# A nanobody against *Hahella chejuensis* SAICAR synthase, swap by swap

The target is phosphoribosylaminoimidazole-succinocarboxamide synthase (SAICAR synthase) from *Hahella chejuensis*, an enzyme of purine biosynthesis. The binder is a nanobody, numbered straight along its chain rather than by an antibody scheme. Structures and changes in binding alike were computed by a model that scores predicted interfaces; none was measured.

Target sequence: MQKLEELYSGKAKSIFKTDDADLFVMEFRDDTSAFDGVKKAKLSRKGEVNNKFNAFIMSKLAEAGVPVHFVRLLSERESLVKRLQMIPVECVVRNVAAGSLCRRLGVREGMVLTPPTYELFLKNDELHDPMINEHHARAFGWATDAQLEEMKALTFKVNDILKALFDAAGMTLVDYKLEFGLIDGKVTLGDEFSPDGCRIWDKATGEKMDKDRFRQDLGDVIEYYEEVGRRLGVQF

Starting design: QVQLVESGGALVQPGGSLRLSCAASGFYYIITGMRWYRQAPGKEREWVAGMKVITGSISYEDSVKGRFTISRDDARNTVYLQMNSLKPEDTAVYYCNVFSTRNYWGQGTQVTVSS

This is the structural model for those sequences.
Amino acid sequence: MQKLEELYSGKAKSIFKTDDADLFVMEFRDDTSAFDGVKKAKLSRKGEVNNKFNAFIMSKLAEAGVPVHFVRLLSERESLVKRLQMIPVECVVRNVAAGSLCRRLGVREGMVLTPPTYELFLKNDELHDPMINEHHARAFGWATDAQLEEMKALTFKVNDILKALFDAAGMTLVDYKLEFGLIDGKVTLGDEFSPDGCRIWDKATGEKMDKDRFRQDLGDVIEYYEEVGRRLGVQF
Amino acid sequence: QVQLVESGGALVQPGGSLRLSCAASGFYYIITGMRWYRQAPGKEREWVAGMKVITGSISYEDSVKGRFTISRDDARNTVYLQMNSLKPEDTAVYYCNVFSTRNYWGQGTQVTVSS
């Protein structure tokens, strides 16, 4: 397997083609950004930590029957993944109120959401990834009804698995974002799952252990990412 | 790297036909929209035809309905515009537009309909 040219460069990850048309290399970078690119930094070792964190989570999800793109670790910062035709709709589940939901709806951070909420966002750089619903996705042709139903089912399945995993490790899984793609028409989990893409609070103290530490200048960002992984059993 | 390569523009007589093509490559996210626009001298760019790729939905601007056909070759990731019964008012630079998390534009191909 030979790594070829870069196909896509996101905010914190790069996707490279390989000599196998069905496989890509995902490189996890130290680049960190928030507030639509207004706040930026490079956080030493973030790529390595997130690569290994993602490998652990994707493996747990695969064991539980979630179709995932993850294949295996390649290096400190790189993972082998299956080529997906990425669907430009982000799926978010929230178990506890935090982030933009609080501003949007005027609710306090920390409010337990019963039942959890499910939100969709369009990947659109010009419009800054606006919130949408299923009717928007159908009417504008971003995904089919069947794809939307499967994405929702898988997102909540992930919530059931990971909420329990984090809870057993003394942490609250507050919210998270997933992205999906297609392999021969089958909806498959892509992108990543790491503290960059979710909110995780210490269950006893409420301490933020995710990218909110970067957003809010709380310090020790990567140290807390490692602590989350350590509690879950990730080997760094 | 995203690349759009347009071709097929030419000088033709009224009533003639042309086939434009636009080859798209380098996309990570699904292309969800493929469209043709045109811009005549001194006028604003106007939408001509569009395809919602995932659902297959196709639509046309009224003045080209029945004369123009948009189609796609999935294997080559190429969109076509078959233009029949061409009129002098179809004279314009034709632009390929592809949407995948953002809009991408080709450099345009000139179509001139003149006797």
């Amino acid at each position: 397997m030979q790594k070829l040219e870069e196909l896509y460069s996101g905010k914190a990850k790069s996707i490279f083609k390989t000599d196998d048309a069905d496989l890509f290399v995902m490189e996890f970078r130290d680049d960190t950004s928030a507030f639509d690119g207004v706040k930026k930094a490079k956080l030493s070792r973030k790529g390595e930590v997130n690569n290994k964190f993602n490998a652990f989570i994707m493996s747990k999800l695969a064991e539980a029957g979630v179709p995932v793109h993850f294949v295996r670790l390649l290096s400190e910062r790189e993972s082998l993944v299956k080529r997906l035709q990425m669907i430009p709709v982000e799926c978010v589940v929230r178990n506890v109120a935090a982030g933009s939901l609080c501003r949007r709806l005027g609710v306090r951070e920390g409010m337990v959401l019963t039942p959890p909420t499910y939100e969709l966002f369009l990947k659109n750089d010009e419009l800054h990834d606006p919130m949408i619903n299923e009717h928007h996705a159908r009417a504008f042709g971003w995904a089919t009804d069947a794809q939307l139903e499967e994405m929702k089912a898988l997102t909540f399945k992930v919530n059931d698995i990971l909420k329990a995993l984090f809870d057993a490790a003394g942490m609250t899984l507050v919210d998270y974002k997933l992205e999906f793609g297609l392999i021969d028409g089958k909806v498959t989990l892509g992108d990543e799952f790491s503290p960059d893409g979710c909110r995780i609070w210490d269950k006893a103290t409420g301490e933020k252990m995710d990218k909110d530490r970067f957003r809010q200048d709380l310090g020790d960002v990567i140290e807390y990412y490692e602590e989350v992984g350590r509690r879950l059993g990730v080997q760094f | 790297q995203v690349q759009l390569v347009e071709s097929g523009g030419a000088l033709v007589q009224p009533g003639g036909s042309l086939r434009l093509s636009c080859a798209a490559s380098g996309f990570y996210y699904i292309i969800t929209g493929m469209r043709w626009y045109r811009q005549a001298p001194g006028k604003e760019r106007e939408w001509v035809a569009g395809m919602k790729v995932i659902t297959g939905s196709i639509s046309y601007e009224d003045s080209v309905k029945g004369r123009f056909t948009i189609s796609r070759d999935d294997a080559r990731n190429t969109v076509y515009l078959q233009m029949n019964s061409l009129k002098p008012e179809d004279t314009a630079v034709y632009y390929c537009n592809v949407f995948s998390t953002r809009n991408y534009w080709g450099q345009g191909t000139q179509v001139t309909v003149s006797s």

In the starting model, all three of the nanobody's binding loops reach the target. In CDR1, Y28 rests among the target's L7, Y8, I15, F24 and M86. Next to it, Y29 lies against Y8, M86, I87, P88 and K123 and hydrogen-bonds to E179. I30 covers Q85, M86, I87 and L182, and its backbone pairs with that of M86, while T32 touches P88 and W142. In CDR2, K52 lies on F140 and hydrogen-bonds to the backbone of A139, and I54 sits against W142 and A143. In CDR3, F99 meets N124, T101 contacts K123 and pairs backbone to backbone with D125, and R102 forms a salt bridge with D125.

## Trial 1: Y29P

Y29P, in CDR1, is predicted to reduce affinity for the target by a large margin compared with the working design, which stayed as it was. The tyrosine had lain against the target's Y8, M86, I87, P88 and K123, with a hydrogen bond to E179. The model could not place the proline with any confidence. Proline has neither an aromatic ring nor a hydroxyl, so it probably could not replace what tyrosine offered this mixed greasy and polar site.

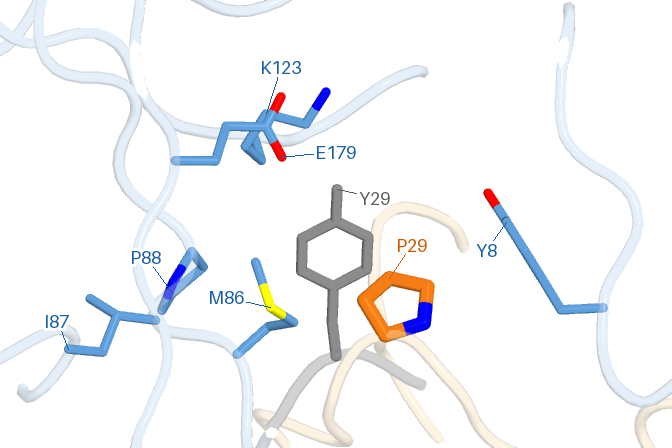
Close-up of Y29P, with the old side chain in gray, the new one in orange and the target's Y8, M86, I87, P88, K123 and E179 in blue. In every panel, a dashed line is a polar contact in that particular model; the text goes by what most predictions agree on, which may be fewer bonds.

## Trial 2: Y29A

Here is the call for Y29A, at the same CDR1 position: predicted binding is down, and steeply. The swap was not carried forward. Alanine, too, had no reliably modelled position, leaving none of tyrosine's contacts with the target's M86, P88, K123 or E179 to count on. Alanine is small and nonpolar; the likely cost is the loss of both the ring's bulk and the hydroxyl's polarity.

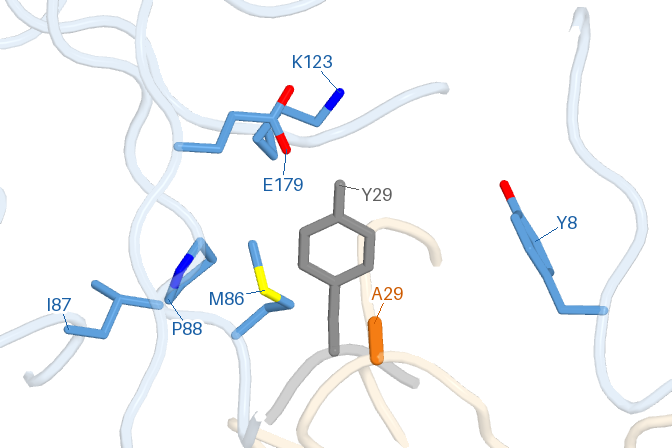
Close-up of Y29A beside the target's Y8, M86, I87, P88, K123 and E179.

## Trial 3: G33E

The G33E variant, at the end of CDR1, is a keeper, predicted to bind the target better. It became the working design. Neither the old glycine nor the new glutamate made a steady contact with the target, so the contacts do not explain the gain. The swap adds a negative charge and a longer side chain, but nothing in this model shows what either one does.

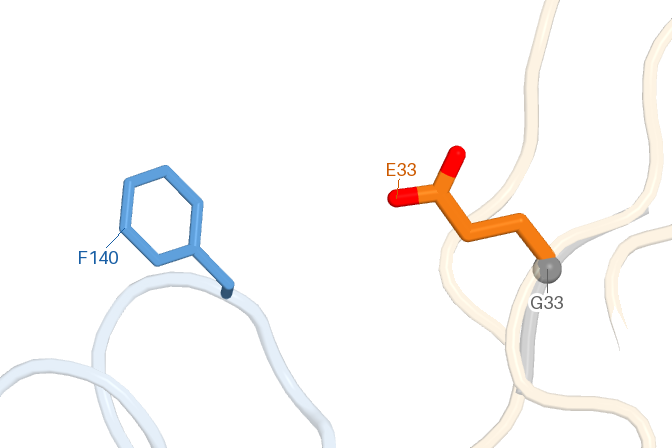
Close-up of G33E, with the target's F140 drawn.

## Trial 4: K52L + S57I + T101G

K52L and S57I in CDR2, joined with T101G in CDR3, are together predicted to reduce affinity for the target compared with the working design, which was kept. L52 still lay against the target's F140, as K52 had, and position 57 made no steady contact before or after. At position 101, the backbone pairing with D125 survived but the side chain's contact with K123 went. Glycine has no side chain to offer, which may be part of the cost, though the three swaps were never separated.

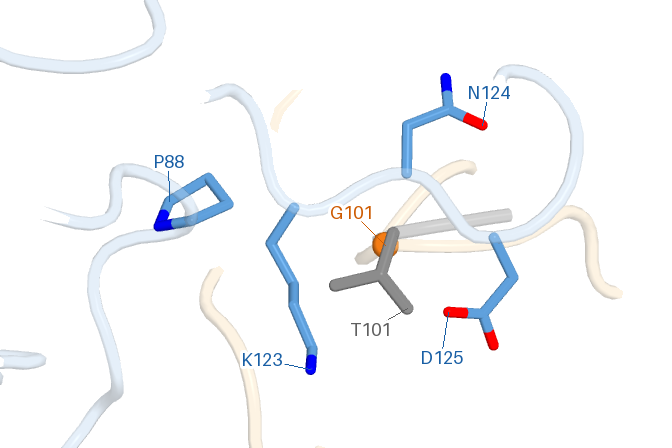
Close-up of T101G, with the target's P88, K123, N124 and D125.

## Trial 5: Y29R

Here is the call for Y29R, back in CDR1: predicted binding is sharply down, and the working design stood. R29 kept contact with the target's M86 and traded tyrosine's hydrogen bond to E179 for a salt bridge. It also brought a positive charge close to the target's K123, a repulsion that may have outweighed the salt bridge. Its neighbors suffered as well: Y28 lost its backbone pairing with M86, I30 its contact with I87, and T32 its contact with W142.

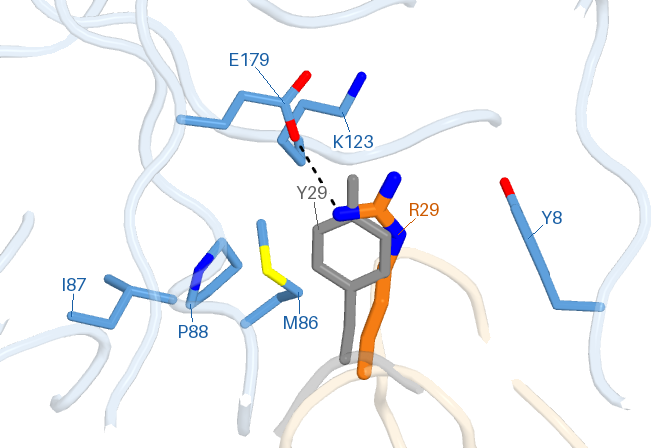
Close-up of Y29R among the target's Y8, M86, I87, P88, K123 and E179.

## Trial 6: N103Q

The N103Q variant, in CDR3, shows no gain and no loss in predicted binding, so it was not carried forward. N103 had hydrogen-bonded to the target's E126; Q103 only grazed that residue. Glutamine carries the same amide group on a longer chain, so the chemistry on offer changed little. The flat result suggests that this hydrogen bond was worth little here.

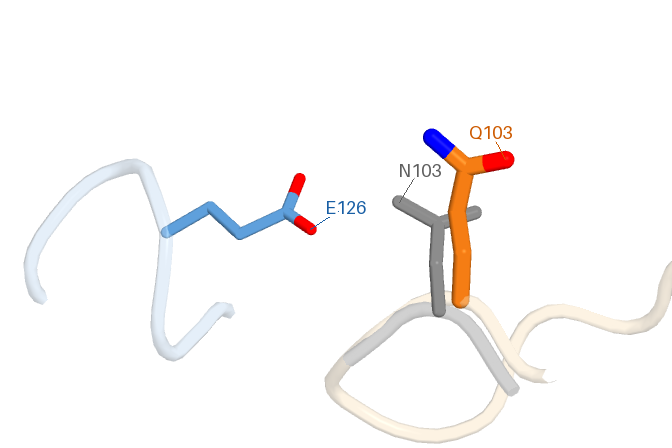
Close-up of N103Q, with the target's E126.

## Trial 7: Y29Q + I30F + T32I

This CDR1 trio, Y29Q, I30F and T32I, is predicted to reduce affinity for the target greatly compared with the working design, which remained in place. Q29 held on to the target's Y8, now with a hydrogen bond, but gave up M86, I87, P88, K123 and E179. F30 moved onto M86, P88 and K123 and lost the backbone pairing with M86 that I30 had made. I32 kept T32's contacts with P88 and W142. Elsewhere, T55 gained G141 and R102 gained E126, while Y28 lost M86 and T101 lost K123. Glutamine has no aromatic ring to cover this patch, a plausible contributor, but the trial cannot assign the loss to one swap.

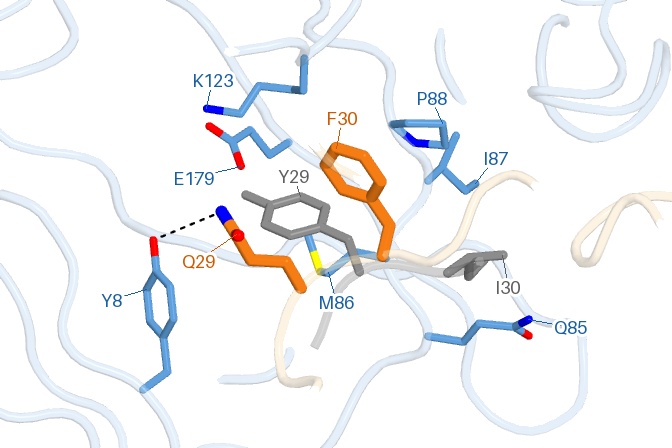
Close-up of Y29Q and I30F, with the target's Y8, Q85, M86, I87, P88, K123 and E179.

## Trial 8: F27W + Y28I + I54S

Here is the call for F27W and Y28I in CDR1 with I54S in CDR2: predicted binding is far down, and none of the three was kept. The whole binder shifted in the model. W27 took over the target's L7, Y8, I15 and F24, the greasy patch Y28 had filled, while I28 was left without a steady contact. S54 exchanged I54's contact with W142 for hydrogen bonds to the backbone of W142 and, from its own backbone, to Q147. I30 and K52 picked up new neighbors, but Y29 lost P88, K123 and its hydrogen bond to E179. That lost mix of aromatic and polar contact may account for much of the drop, though the three swaps cannot be told apart.

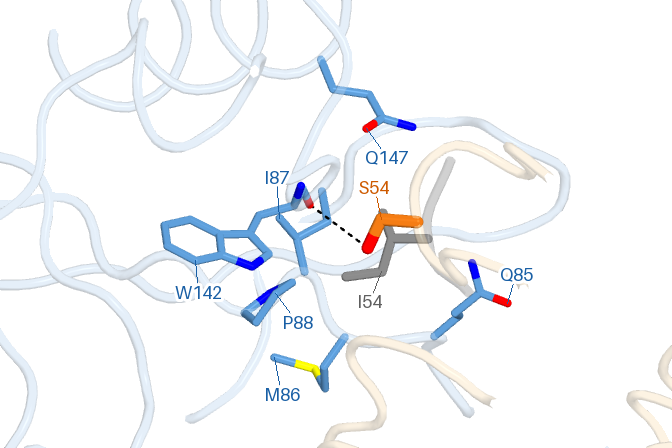
Close-up of I54S, the old binder laid onto the new pose, with the target's Q85, M86, I87, P88, W142 and Q147.

## Trial 9: K52F

The K52F variant, in CDR2, brings no gain and no loss in predicted binding, and the lysine stayed. Both side chains lay against the target's F140. Phenylalanine can meet that ring with a ring of its own, which may make up for losing the lysine's long chain and charge.

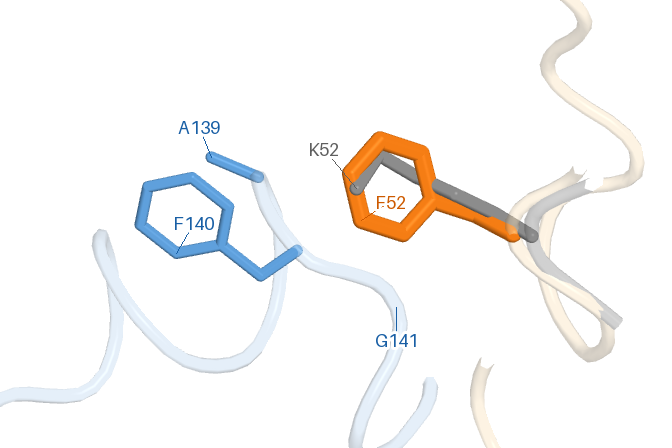
Close-up of K52F, with the target's A139, F140 and G141.

## Trial 10: G26T + I30R + I54Y

G26T and I30R in CDR1, together with I54Y in CDR2, are predicted to reduce affinity for the target by a wide margin compared with the working design, which did not change. Before the swaps, I30 had covered the target's Q85, M86 and I87, I54 had rested on W142, and G26 had brushed L7. Afterward the model could not settle any of the three new residues. Putting a charged arginine where a greasy isoleucine had met M86 and I87 is a likely problem, but the blame cannot be divided.

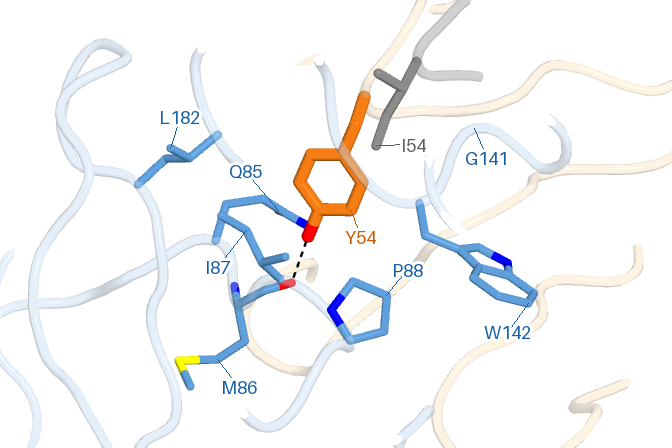
Close-up of I54Y, with the target's Q85, M86, I87, P88, G141, W142 and L182.

## Trial 11: I30N + T55P + F99L

Here is the call for I30N in CDR1, T55P in CDR2 and F99L in CDR3: predicted binding is flat, and the working design carried on. N30 let go of the target's M86 and I87 side chains but kept Q85 and the backbone pairing with M86. P55 lost a glancing touch on G141, L99 nearly lost N124, and I54 moved from W142 to T144. Asparagine is polar but uncharged, which may be why it was tolerated beside Q85. Offsetting effects among the three swaps remain possible.

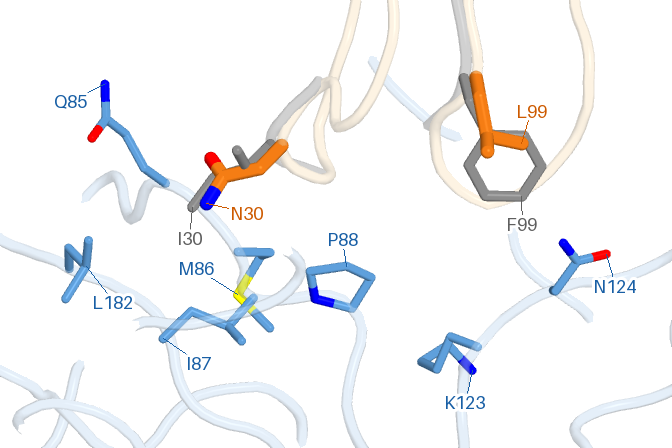
Close-up of I30N and F99L, with the target's Q85, M86, I87, P88, K123, N124 and L182.

## Trial 12: G26W

The G26W variant, at the start of CDR1, is no gain and no loss in predicted binding, and the glycine stayed. Glycine had just grazed the target's L7; the tryptophan lay against L7 and F24, as its large, greasy ring would suggest. F27 also gained a backbone hydrogen bond to Q85, but Y28 lost its contact with L7. The new residue may partly have displaced an old one on the same patch.

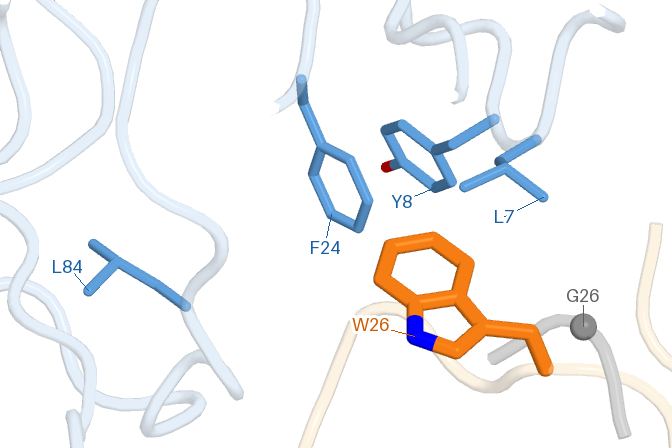
Close-up of G26W, with the target's L7, Y8, F24 and L84.

## Trial 13: I31P + I54L

I31P in CDR1 and I54L in CDR2 are together predicted to enhance affinity for the target compared with the working design, and both were carried forward. Position 31 had no steady contact before or after. At position 54, isoleucine had rested on the target's W142, while leucine reached G141, A143 and T144. Leucine is just as greasy but differently branched, which may suit this patch better. Proline's share is unknown, since the two were not tried apart.

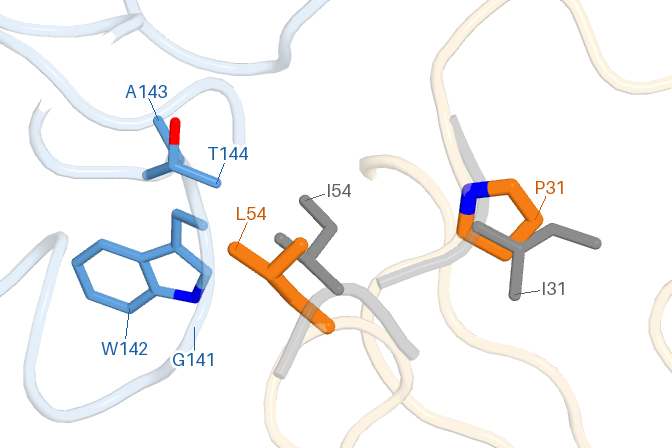
Close-up of I54L and I31P, with the target's G141, W142, A143 and T144.

## Trial 14: Y29R + T101Y + N103Q

Here is the call for Y29R in CDR1 with T101Y and N103Q in CDR3: predicted binding is up, and all three joined the working design. The binder shifted. Y101 now lay against the target's M86, P88 and K123 and hydrogen-bonded to E179, contacts Y29 had made, while keeping the backbone pairing with D125. R29 kept only M86. Q103 rested on E126 and gained a backbone hydrogen bond to it. E33 now hydrogen-bonded to W142 and K52 to the backbone of F140; I30 exchanged its backbone pairing with M86 for a backbone hydrogen bond to Q85, and Y28 let go of M86. A likely reason for the gain is that a tyrosine's ring and hydroxyl still served this site, now from CDR3, though no single swap can claim the credit.

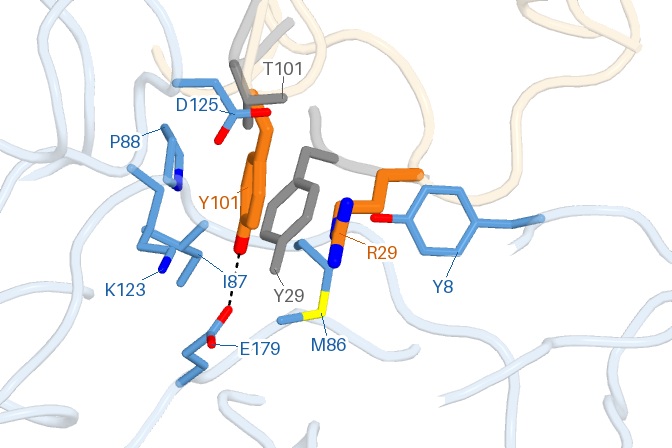
Close-up of T101Y and Y29R, with the target's Y8, M86, I87, P88, K123, D125 and E179.

## Trial 15: I30K

The I30K variant, in CDR1, is a drop, predicted to bind the target far worse, and isoleucine stayed. I30 had lain against the target's R83 and Q85, with a backbone hydrogen bond to Q85. K30 made no steady contact, and E33 lost its hydrogen bond to W142. Lysine's positive charge is probably unwelcome near R83, which is also positive.

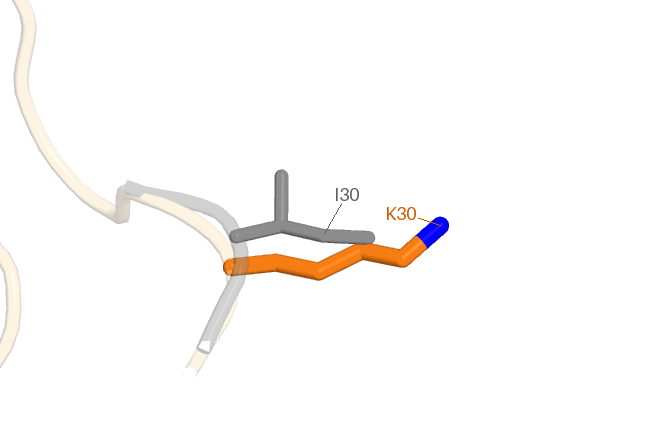
Close-up of I30K, the old binder laid onto the new pose, with no target residue close enough to be drawn.

## Trial 16: R29Y

R29Y, which returned CDR1's position 29 to tyrosine, is predicted to reduce affinity for the target compared with the working design, so R29 stayed. Y29 regained the target's Y8, M86, P88 and K123 and its hydrogen bond to E179, and Y28 and I30 recovered their backbone pairings with M86. In exchange, I30's backbone hydrogen bond to Q85, E33's to W142 and K52's to the backbone of F140 all went. With Y101 already serving much of the same site, a second bulky tyrosine may be redundant or crowded.

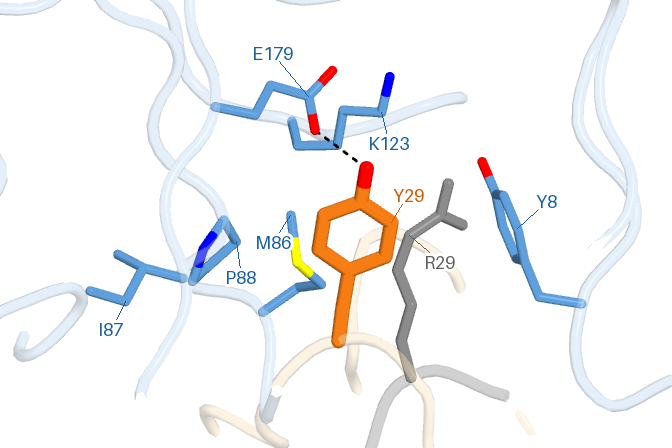
Close-up of R29Y, with the target's Y8, M86, I87, P88, K123 and E179.

## The final design

The best design overall was the one reached in trial 14, which carries Y29R, I31P, G33E, I54L, T101Y and N103Q. It is predicted to bind far better than the starting design, and its interface is modelled with confidence.

Final design: QVQLVESGGALVQPGGSLRLSCAASGFYRIPTEMRWYRQAPGKEREWVAGMKVLTGSISYEDSVKGRFTISRDDARNTVYLQMNSLKPEDTAVYYCNVFSYRQYWGQGTQVTVSS

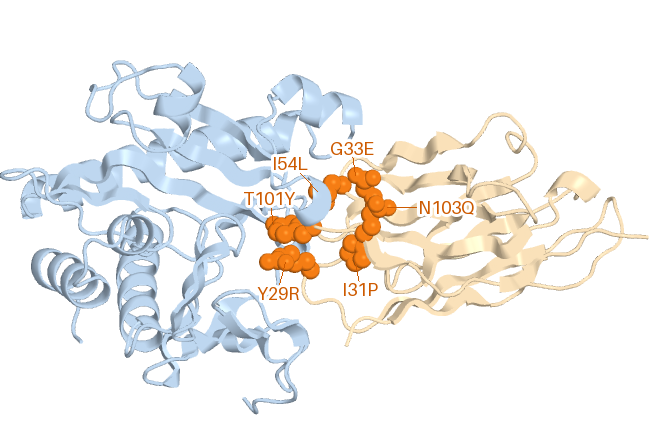
The whole final complex, with the target in pale blue, the binder in pale orange and the side chains that differ from the start as orange spheres.

## What this target wants from a binder

The predictions favor one well-placed tyrosine at the site formed by the target's M86, P88, K123 and E179. It can come from position 29 or, in the final design, from position 101. With T101 in place, proline, alanine and arginine at 29 were each predicted to be far worse. With Y101 and Q103 in place, arginine at 29 was preferred to tyrosine, so these positions should be chosen together.

Position 30 favors an uncharged side chain. Lysine alone was sharply unfavorable and arginine fared badly in company, while asparagine was tolerated within a flat trio. Y28 fills the greasy patch of L7, Y8, I15 and F24; keeping an aromatic there looks prudent, though its loss was tested only alongside other swaps.

Around F140 and W142, position 52 accepts lysine or phenylalanine, and leucine at 54 is favored, with the caveat that it arrived with I31P. Glutamate at 33 is favored too, for reasons its first model did not show. At 103, asparagine and glutamine look interchangeable when swapped alone. What the predictions most advise against is leaving the M86 and E179 site without a tyrosine, or bringing a positive charge to position 30.